# Mutations of a nanobody designed against an S24 family peptidase

The target was an S24 family peptidase from Fructilactobacillus sanfranciscensis, possibly a single domain of it.

Target sequence: MNKQKQLIDKLVVKNGNYFVLSCIDNSMEPTIANGSQVVVHEQPDAENGQIAVVLFEDENTATLKRIKKTKTGVILTSDNSEYEPIILNKDKRGHILGIVKMEMKRF

Starting nanobody, numbered sequentially like the target: EVQLVESGGGLVQAGGSLGLSCSASGLIDLLIFMGWYRQAPGKQREFVARILRSGRTDYADTVKGRFTISRDNAKNTVYLQMNSLKPEDTAVYYCSSLHSTGTTYWGQGTLVTVSS

The two are predicted to dock like this:
């Protein structure tokens, strides 16, 4: 186990406001590689430009999306341009679990 | 690798109360949250409540003020206290969790019937 992983494990164990989540798709490539792990700070909101962990209310699956705040609402974007933006509204509701602080890649 | 077991479901009259519990076992150290979803006949499954590692709780608007989620970390158990129950709360209630691997786990469900 390398020193970076040991420090992350200590942060997660020591501070309940952080968790690790595996990225299981390519929607945030090239920014976050499919198969990498991210360290997430638990918080209910994200600022414009941050990458958030989002749970949609109709499924209990998590996805990583970049937050774009507009005057009319919140748009979820993927850094992979092959994915279409998602608009959060009354018909497509989602909850932010937290924001990505760190990525750990495996080579 | 994670098993979730619900209990506490049953028949209750409108206006009444009922408590559900969900016990987690297996590789539970890396669960990000535990929570509750429900599914009424002919409807899509919907979010009810969740509790995260930090202790933060989230509720669906339809249950806020009536339902309370709590956790006993020593027993790896979450509870859902349901007060002021309405017939529209009738559903199969499922415990669910998200693991750090991205895997979602579901319990078998427990039926709650609220009679008018």
């Amino acid at each position: 186990m390398n020193k970076q992983k040991q420090l992350i494990d200590k942060l997660v164990v020591k501070n309940g406001n952080y968790f690790v989540l595996s990225c299981i798709d390519n929607s945030m490539e090239p920014t976050i590689a499919n198969g990498s792990q991210v360290v997430v700070h638990e918080q209910p909101d994200a600022e414009n430009g941050q990458i958030a962990v989002v749970l949609f209310e109709d499924e209990n699956t998590a996805t990583l999306k970049r937050i774009k705040k507009t005057k009319t609402g919140v748009i979820l974007t993927s850094d992979n341009s092959e994915y279409e933006p998602i608009i959060l509204n009354k018909d497509k509701r989602g909850h932010i679990l937290g924001i990505v602080k760190m990525e750990m890649k495996r080579f | 690798e994670v098993q979730l077991v619900e209990s506490g479901g049953g028949l209750v009259q409108a206006g009444g109360s009922l408590g559900l519990s969900c016990s987690a076992s297996g590789l539970i150290d890396l669960l990000i949250f535990m929570g509750w979803y429900r599914q009424a006949p002919g409807k899509q499954r919907e979010f009810v409540a969740r509790i995260l590692r930090s202790g933060r709780t989230d509720y669906a608007d339809t249950v806020k003020g009536r339902f309370t989620i709590s956790r006993d970390n020593a027993k790896n158990t979450v509870y859902l206290q349901m007060n002021s129950l309405k017939p529209e709360d009738t559903a199969v209630y499922y415990c669910s969790s998200l693991h750090s691997t991205g895997t979602t786990y579901w319990g078998q469900g427990t039926l709650v019937t609220v009679s008018s």

All structures and binding changes described here were predicted by computation, not measured.

## 1. R56K

R56K was evaluated against the starting nanobody, the initial working design, and the prediction was unfavorable. In CDR2, R56 had hydrogen-bonded to the target backbone at Q43, I96 and L97 and rested against target P44. Lysine only grazed E42 and P44, and binder F47 and R50 lost hold of target H95. Because the charge was preserved, arginine's longer reach and branched guanidinium group probably mattered.

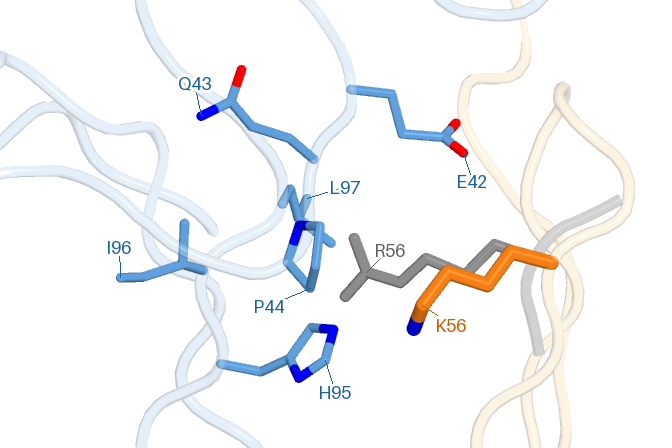
R56K near target Q43, P44, I96 and L97, with the old side chain gray, the new one orange and target residues blue. Each close-up shows one of several predicted models, with close polar atoms joined by dashes; the text counts only contacts that most of the models share.

## 2. H99A+T104S

With H99A+T104S in CDR3, the mutant was predicted to rank alongside the working design, which was retained. Binder residue 99 only brushed target L21 in either form. S104 kept threonine's packing and backbone-directed hydrogen bond at target N60, suggesting that the methyl group was dispensable.

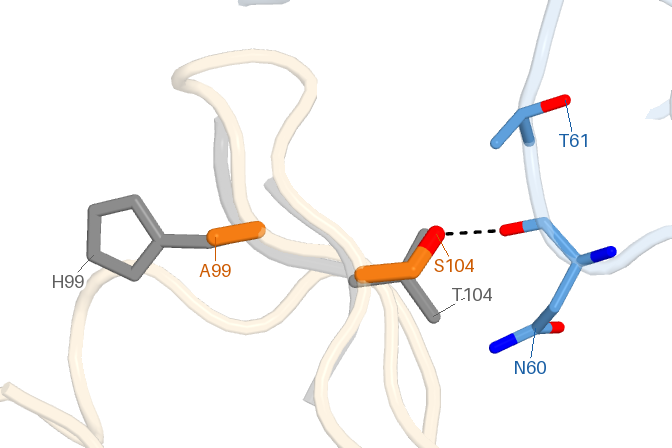
H99A+T104S with target N60 and T61.

## 3. S100G

S100G appeared to have no effect on modelled binding and was not adopted. Glycine lost one hydrogen bond to target S22 but preserved the main-chain pairing between CDR3 and that strand residue. Such pairing needs no side chain, which may explain the tolerance.

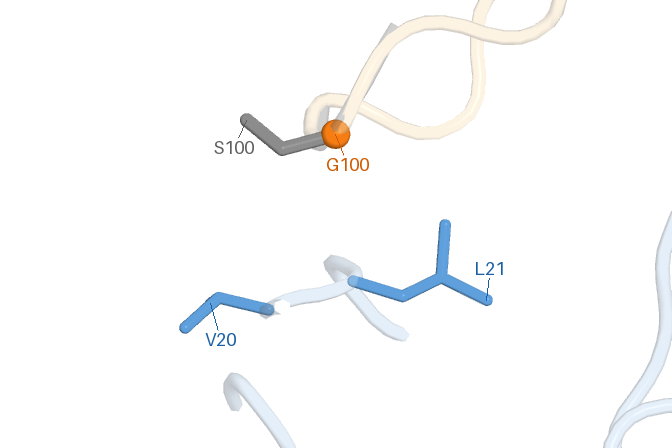
S100G beside target V20 and L21.

## 4. S96Q

Following S96Q, the nanobody was predicted to bind about as strongly as before, so serine stayed. At the base of CDR3, S96 had hydrogen-bonded to target N60. The longer glutamine bonded to that residue's backbone, while binder T104 lost its contacts there, a rearrangement with no evident net benefit.

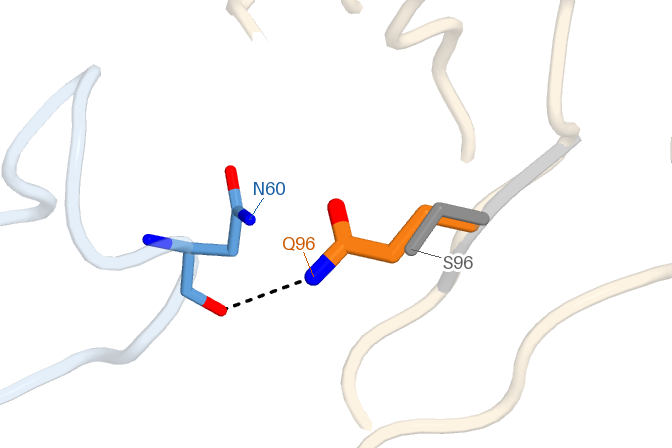
S96Q beside target N60.

## 5. F33M+R53L+R56N

The computed verdict on F33M+R53L+R56N was unfavorable, and the mutant was dropped. In CDR1, F33 had lain against target L55, N60 and L97, whereas methionine retained only L55. In CDR2, leucine could not reproduce the hydrogen bond from R53 to the backbone of helical target V12. N56 exchanged arginine's contacts for a bond to target E42. The effects could not be separated, although the R56 substitution echoed mutant 1.

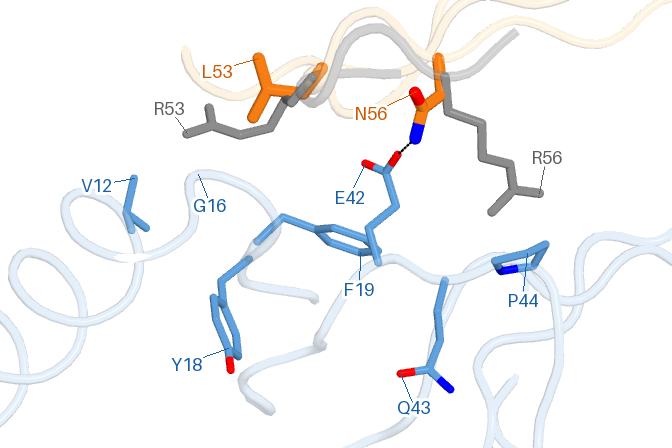
R53L+R56N near target V12, E42, Q43 and P44.

## 6. R56V+S100D

With R56V+S100D, the mutant was predicted to rank far below the working design and was discarded. No reliable binding geometry emerged, so new contacts could not be assigned. Valine lacked the reach and hydrogen-bond donors of R56, and aspartate would have placed a charge near target S22; either could have contributed.

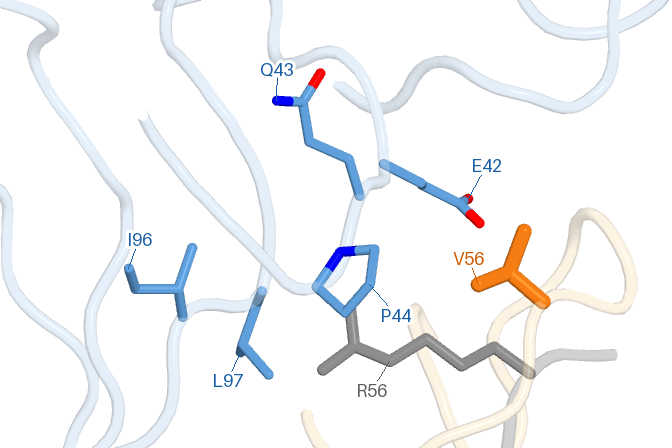
R56V with target Q43, P44, I96 and L97.

## 7. S100Q

S100Q appeared to leave predicted binding unchanged and was not kept. Glutamine maintained the main-chain pairing with target S22, lost serine's additional hydrogen bond and packed against target V20. As with glycine, the backbone seemed to supply the important interaction.

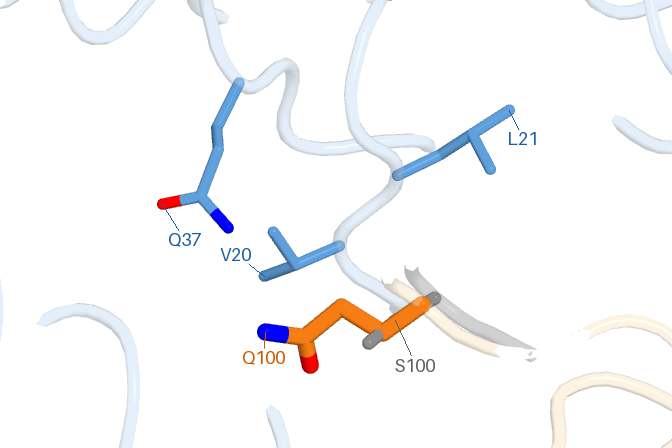
S100Q near target V20, L21 and Q37.

## 8. D58Q

Following D58Q, the nanobody was expected to bind about as strongly as the working design, which stood. In CDR2, aspartate had scarcely reached target H95. Glutamine packed against it and hydrogen-bonded to the target I96 backbone, but binder R50 lost its bond to H95, possibly offsetting these gains.

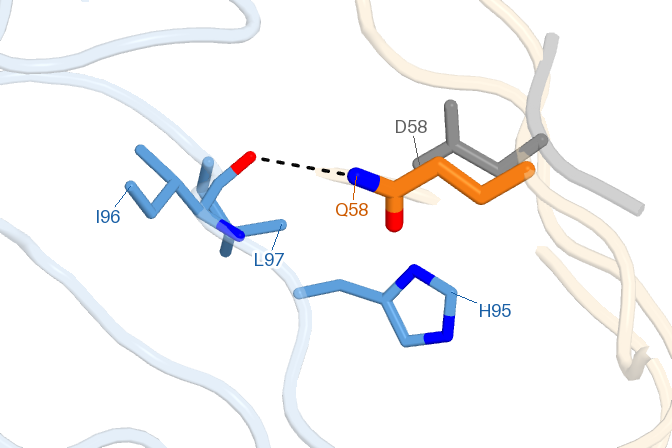
D58Q beside target H95, I96 and L97.

## 9. R56Q+S96W

R56Q+S96W was evaluated as strongly unfavorable for predicted binding and was rejected. The complex could not be modelled with confidence. Glutamine was shorter than R56 and uncharged, while tryptophan may have crowded the site where S96 had bonded to target N60. Neither explanation was tested alone.

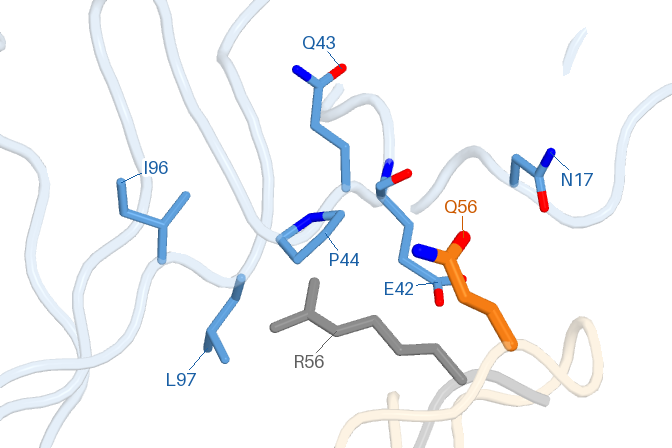
R56Q with target Q43, P44, I96 and L97.

## 10. R53M+D58G+S97Y

With R53M+D58G+S97Y, the mutant fell far below the working design in the predictions and was set aside. M53 replaced the hydrogen bond to target V12 with packing against V12, N17, Y18 and F19. G58 made no consistent contact, and Y97 in CDR3, like serine, only skimmed target N60. Binder I32 lost its packing on target F19 and L21, and framework Y37 its bond to target N60. These indirect losses may have outweighed methionine's added contacts.

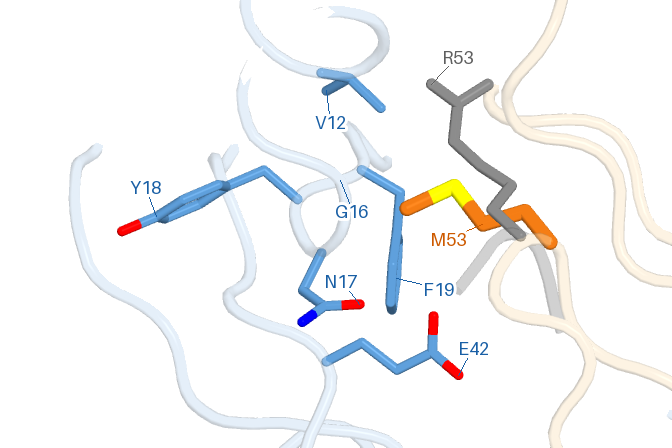
R53M near target V12, N17, Y18 and F19.

## 11. F33T

F33T appeared to improve predicted binding and became the working design. Threonine gave up phenylalanine's packing on target L55, N60 and L97, remaining only marginally in contact with L97. However, binder R50 now packed on target L55, and binder L98 on target A62. Removing the ring may have let these neighbors settle closer, although the contacts alone did not clearly explain the gain.

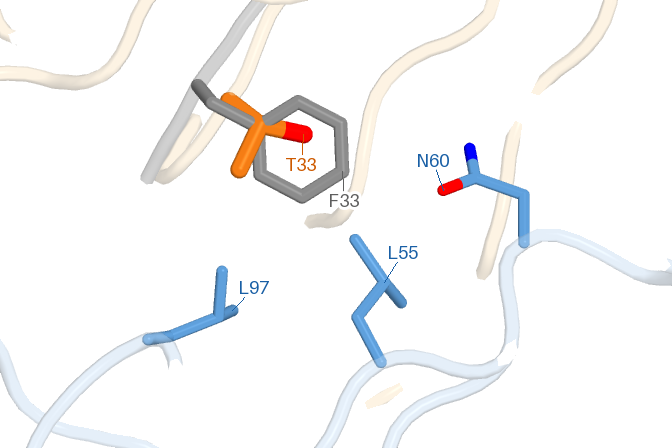
F33T facing target L55, N60 and L97.

## 12. L98S+T101P

Following L98S+T101P in CDR3, the nanobody was predicted to bind much more weakly, and the pair was abandoned. Serine gave up leucine's packing on target A62. T101 had been at the margin of target S22 and I24, whereas proline packed on L21, T63 and L64. The binder shifted, losing contacts from F47 and R50 to target H95 and from R56 to target Q43. Lost hydrophobic bulk or proline's backbone constraint could have driven the movement.

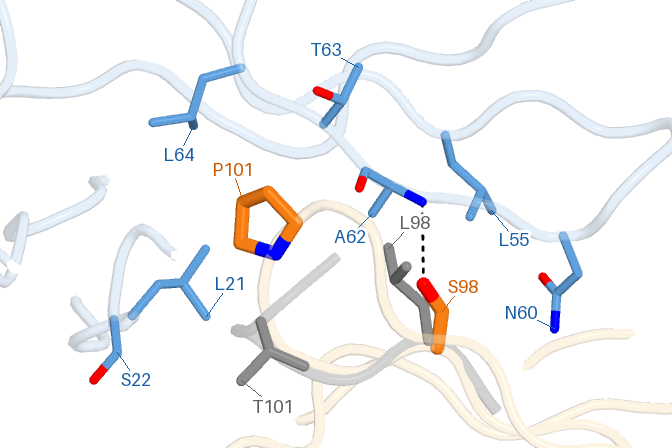
L98S+T101P near target L21, A62, T63 and L64, with the old binder superposed on the new pose.

## 13. I32L+R56I

For I32L+R56I, the computed outcome was strongly unfavorable, leaving the F33T working design in place. In CDR1, leucine retained isoleucine's packing on target F19 but lost L21. I56 made no stable contact, forfeiting arginine's hydrogen bonds and its packing on target P44. This fitted a preference for arginine, though I32L may have contributed.

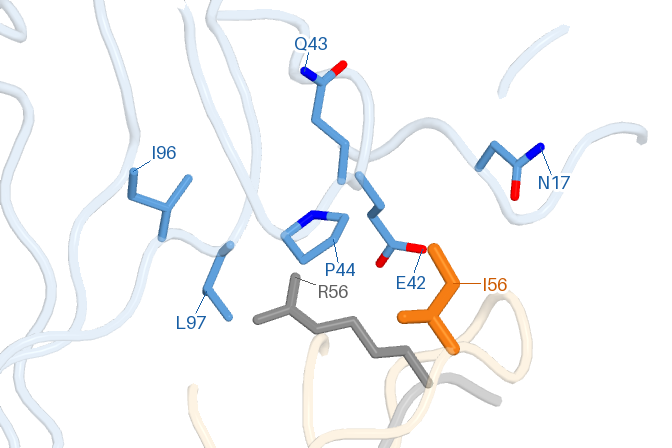
R56I with target Q43, P44, I96 and L97.

## 14. L98F+G102N

With L98F+G102N in CDR3, the mutant was predicted to rank above the working design and replaced it. Leucine had packed only on target A62, whereas phenylalanine spanned L21, L55 and A62, a hydrophobic surface suited to a broad ring. G102 had merely approached target L21 and I24; asparagine packed on both and hydrogen-bonded to the S22 backbone. Binder I32 lost target L21, and binder R56 its bond to target L97. Both mutations added plausible interactions, but neither was isolated.

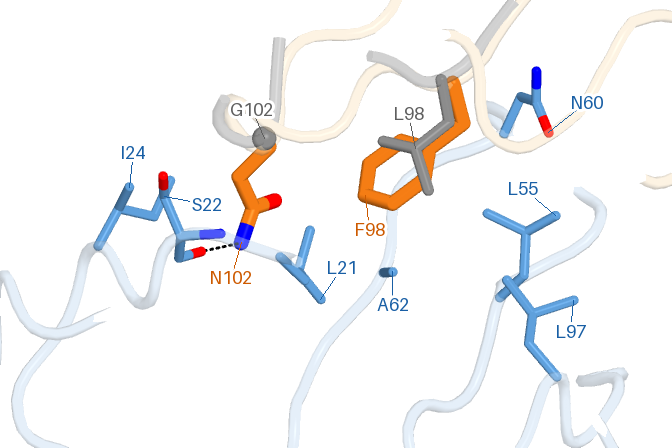
L98F+G102N with target L21, S22, I24, L55 and A62.

## 15. D29N+D58K+T104S

D29N+D58K+T104S appeared to have no net effect on modelled binding and was not carried forward. CDR1 residue 29 had no persistent target contact in either form. K58 packed on target H95, which aspartate had hardly reached, and S104 kept the hydrogen bond to target N60 but lost the packing. Binder R56 gained a salt bridge to target E42, perhaps balanced by hydrogen bonds lost from binder R53, S54 and R56.

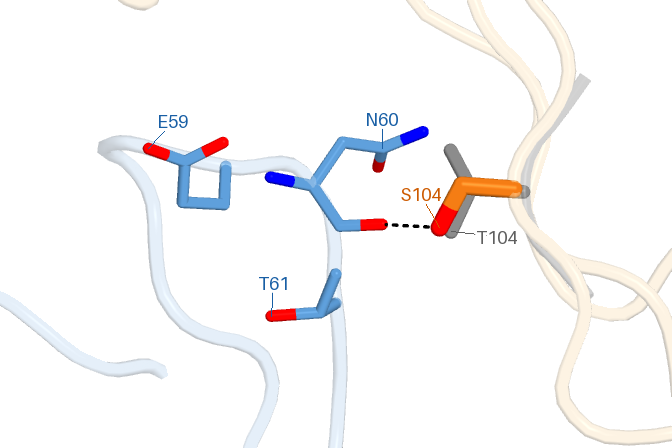
T104S beside target E59, N60 and T61.

## 16. R56K+S100W

Following R56K+S100W, the nanobody was predicted to bind far more weakly, and the working design was kept. No dependable pose was obtained. R56 had contacted target P44 and I96, and lysine had already been unfavorable there alone. Tryptophan may additionally have been too bulky for the main-chain pairing with target S22.

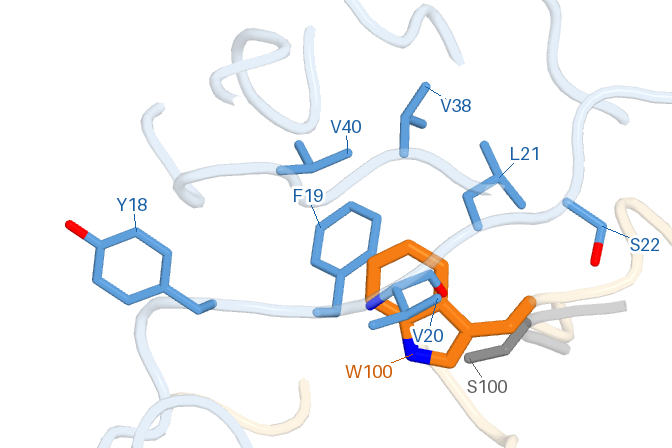
S100W near target V20, L21 and S22, with the mutant superposed on the earlier design's pose.

## 17. D58K+H99A+T104S

D58K+H99A+T104S was evaluated, the prediction was favorable, and the mutant became the working design. K58 again packed on target H95, A99 remained peripheral to target L21, and S104 kept its bond to the target N60 backbone without threonine's packing. Binder L30, S97 and F98 gained contacts with target F19, N60 and T61, respectively, while binder R50, S54 and S96 each lost one. The mutant differed from mutant 15 only at positions 29 and 99, yet H99A+T104S had been neutral earlier. The benefit may therefore have depended on context, and the contacts did not identify its source.

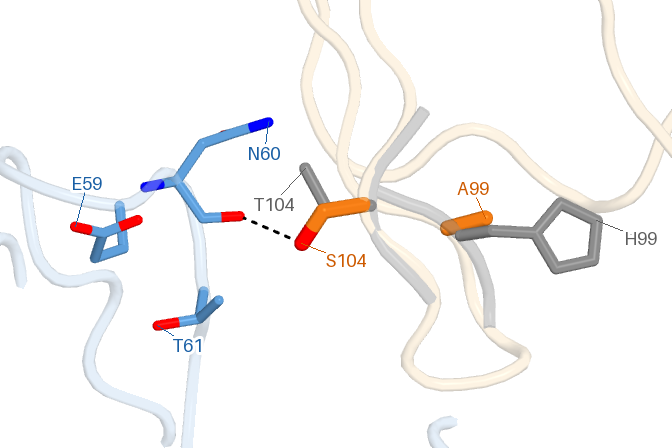
H99A+T104S with target E59, N60 and T61.

## Final design and target preferences

The best design carried F33T, D58K, L98F, H99A, G102N and T104S. It had a confidently modelled interface and was predicted to bind far better than the starting nanobody.

Final sequence: EVQLVESGGGLVQAGGSLGLSCSASGLIDLLITMGWYRQAPGKQREFVARILRSGRTKYADTVKGRFTISRDNAKNTVYLQMNSLKPEDTAVYYCSSFASTNTSYWGQGTLVTVSS

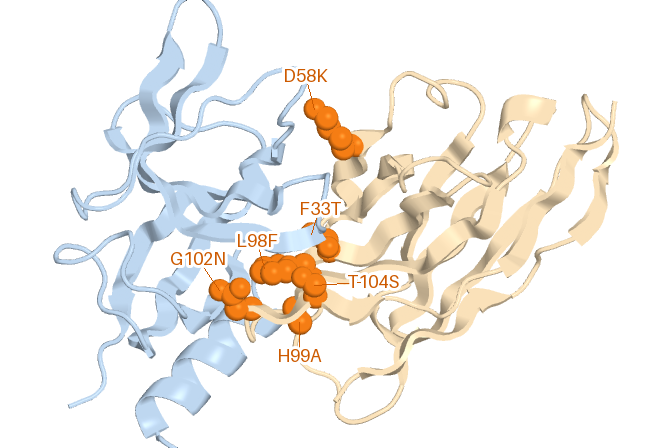
The final complex, with the target pale blue, the binder pale orange and side chains differing from the start as orange spheres.

The predictions favored hydrophobic cover of the target's strands: binder F98 over L21, L55, T61 and A62, and binder L30 and I32 on F19. Threonine was preferred to phenylalanine at binder position 33. Target S22 suited backbone-directed hydrogen bonds from binder N102 and position 100, where serine, glycine and glutamine were comparable. Target N60 was held by binder Y37, S97, S104 and W106, and target H95 by binder F47, R50 and K58. Binder L52 and S54 engaged target E42.

Arginine was favored at binder position 56. Every mutant replacing it fared worse, although it retained only packing on target P44 in the final model. Binder R53, ultimately bonded to the target Y18 backbone, was also replaced only in poorer mutants. The predictions further argued against tryptophan at binder position 96 or 100, aspartate at 100, and L98S+T101P, though all of these were tested only in combination.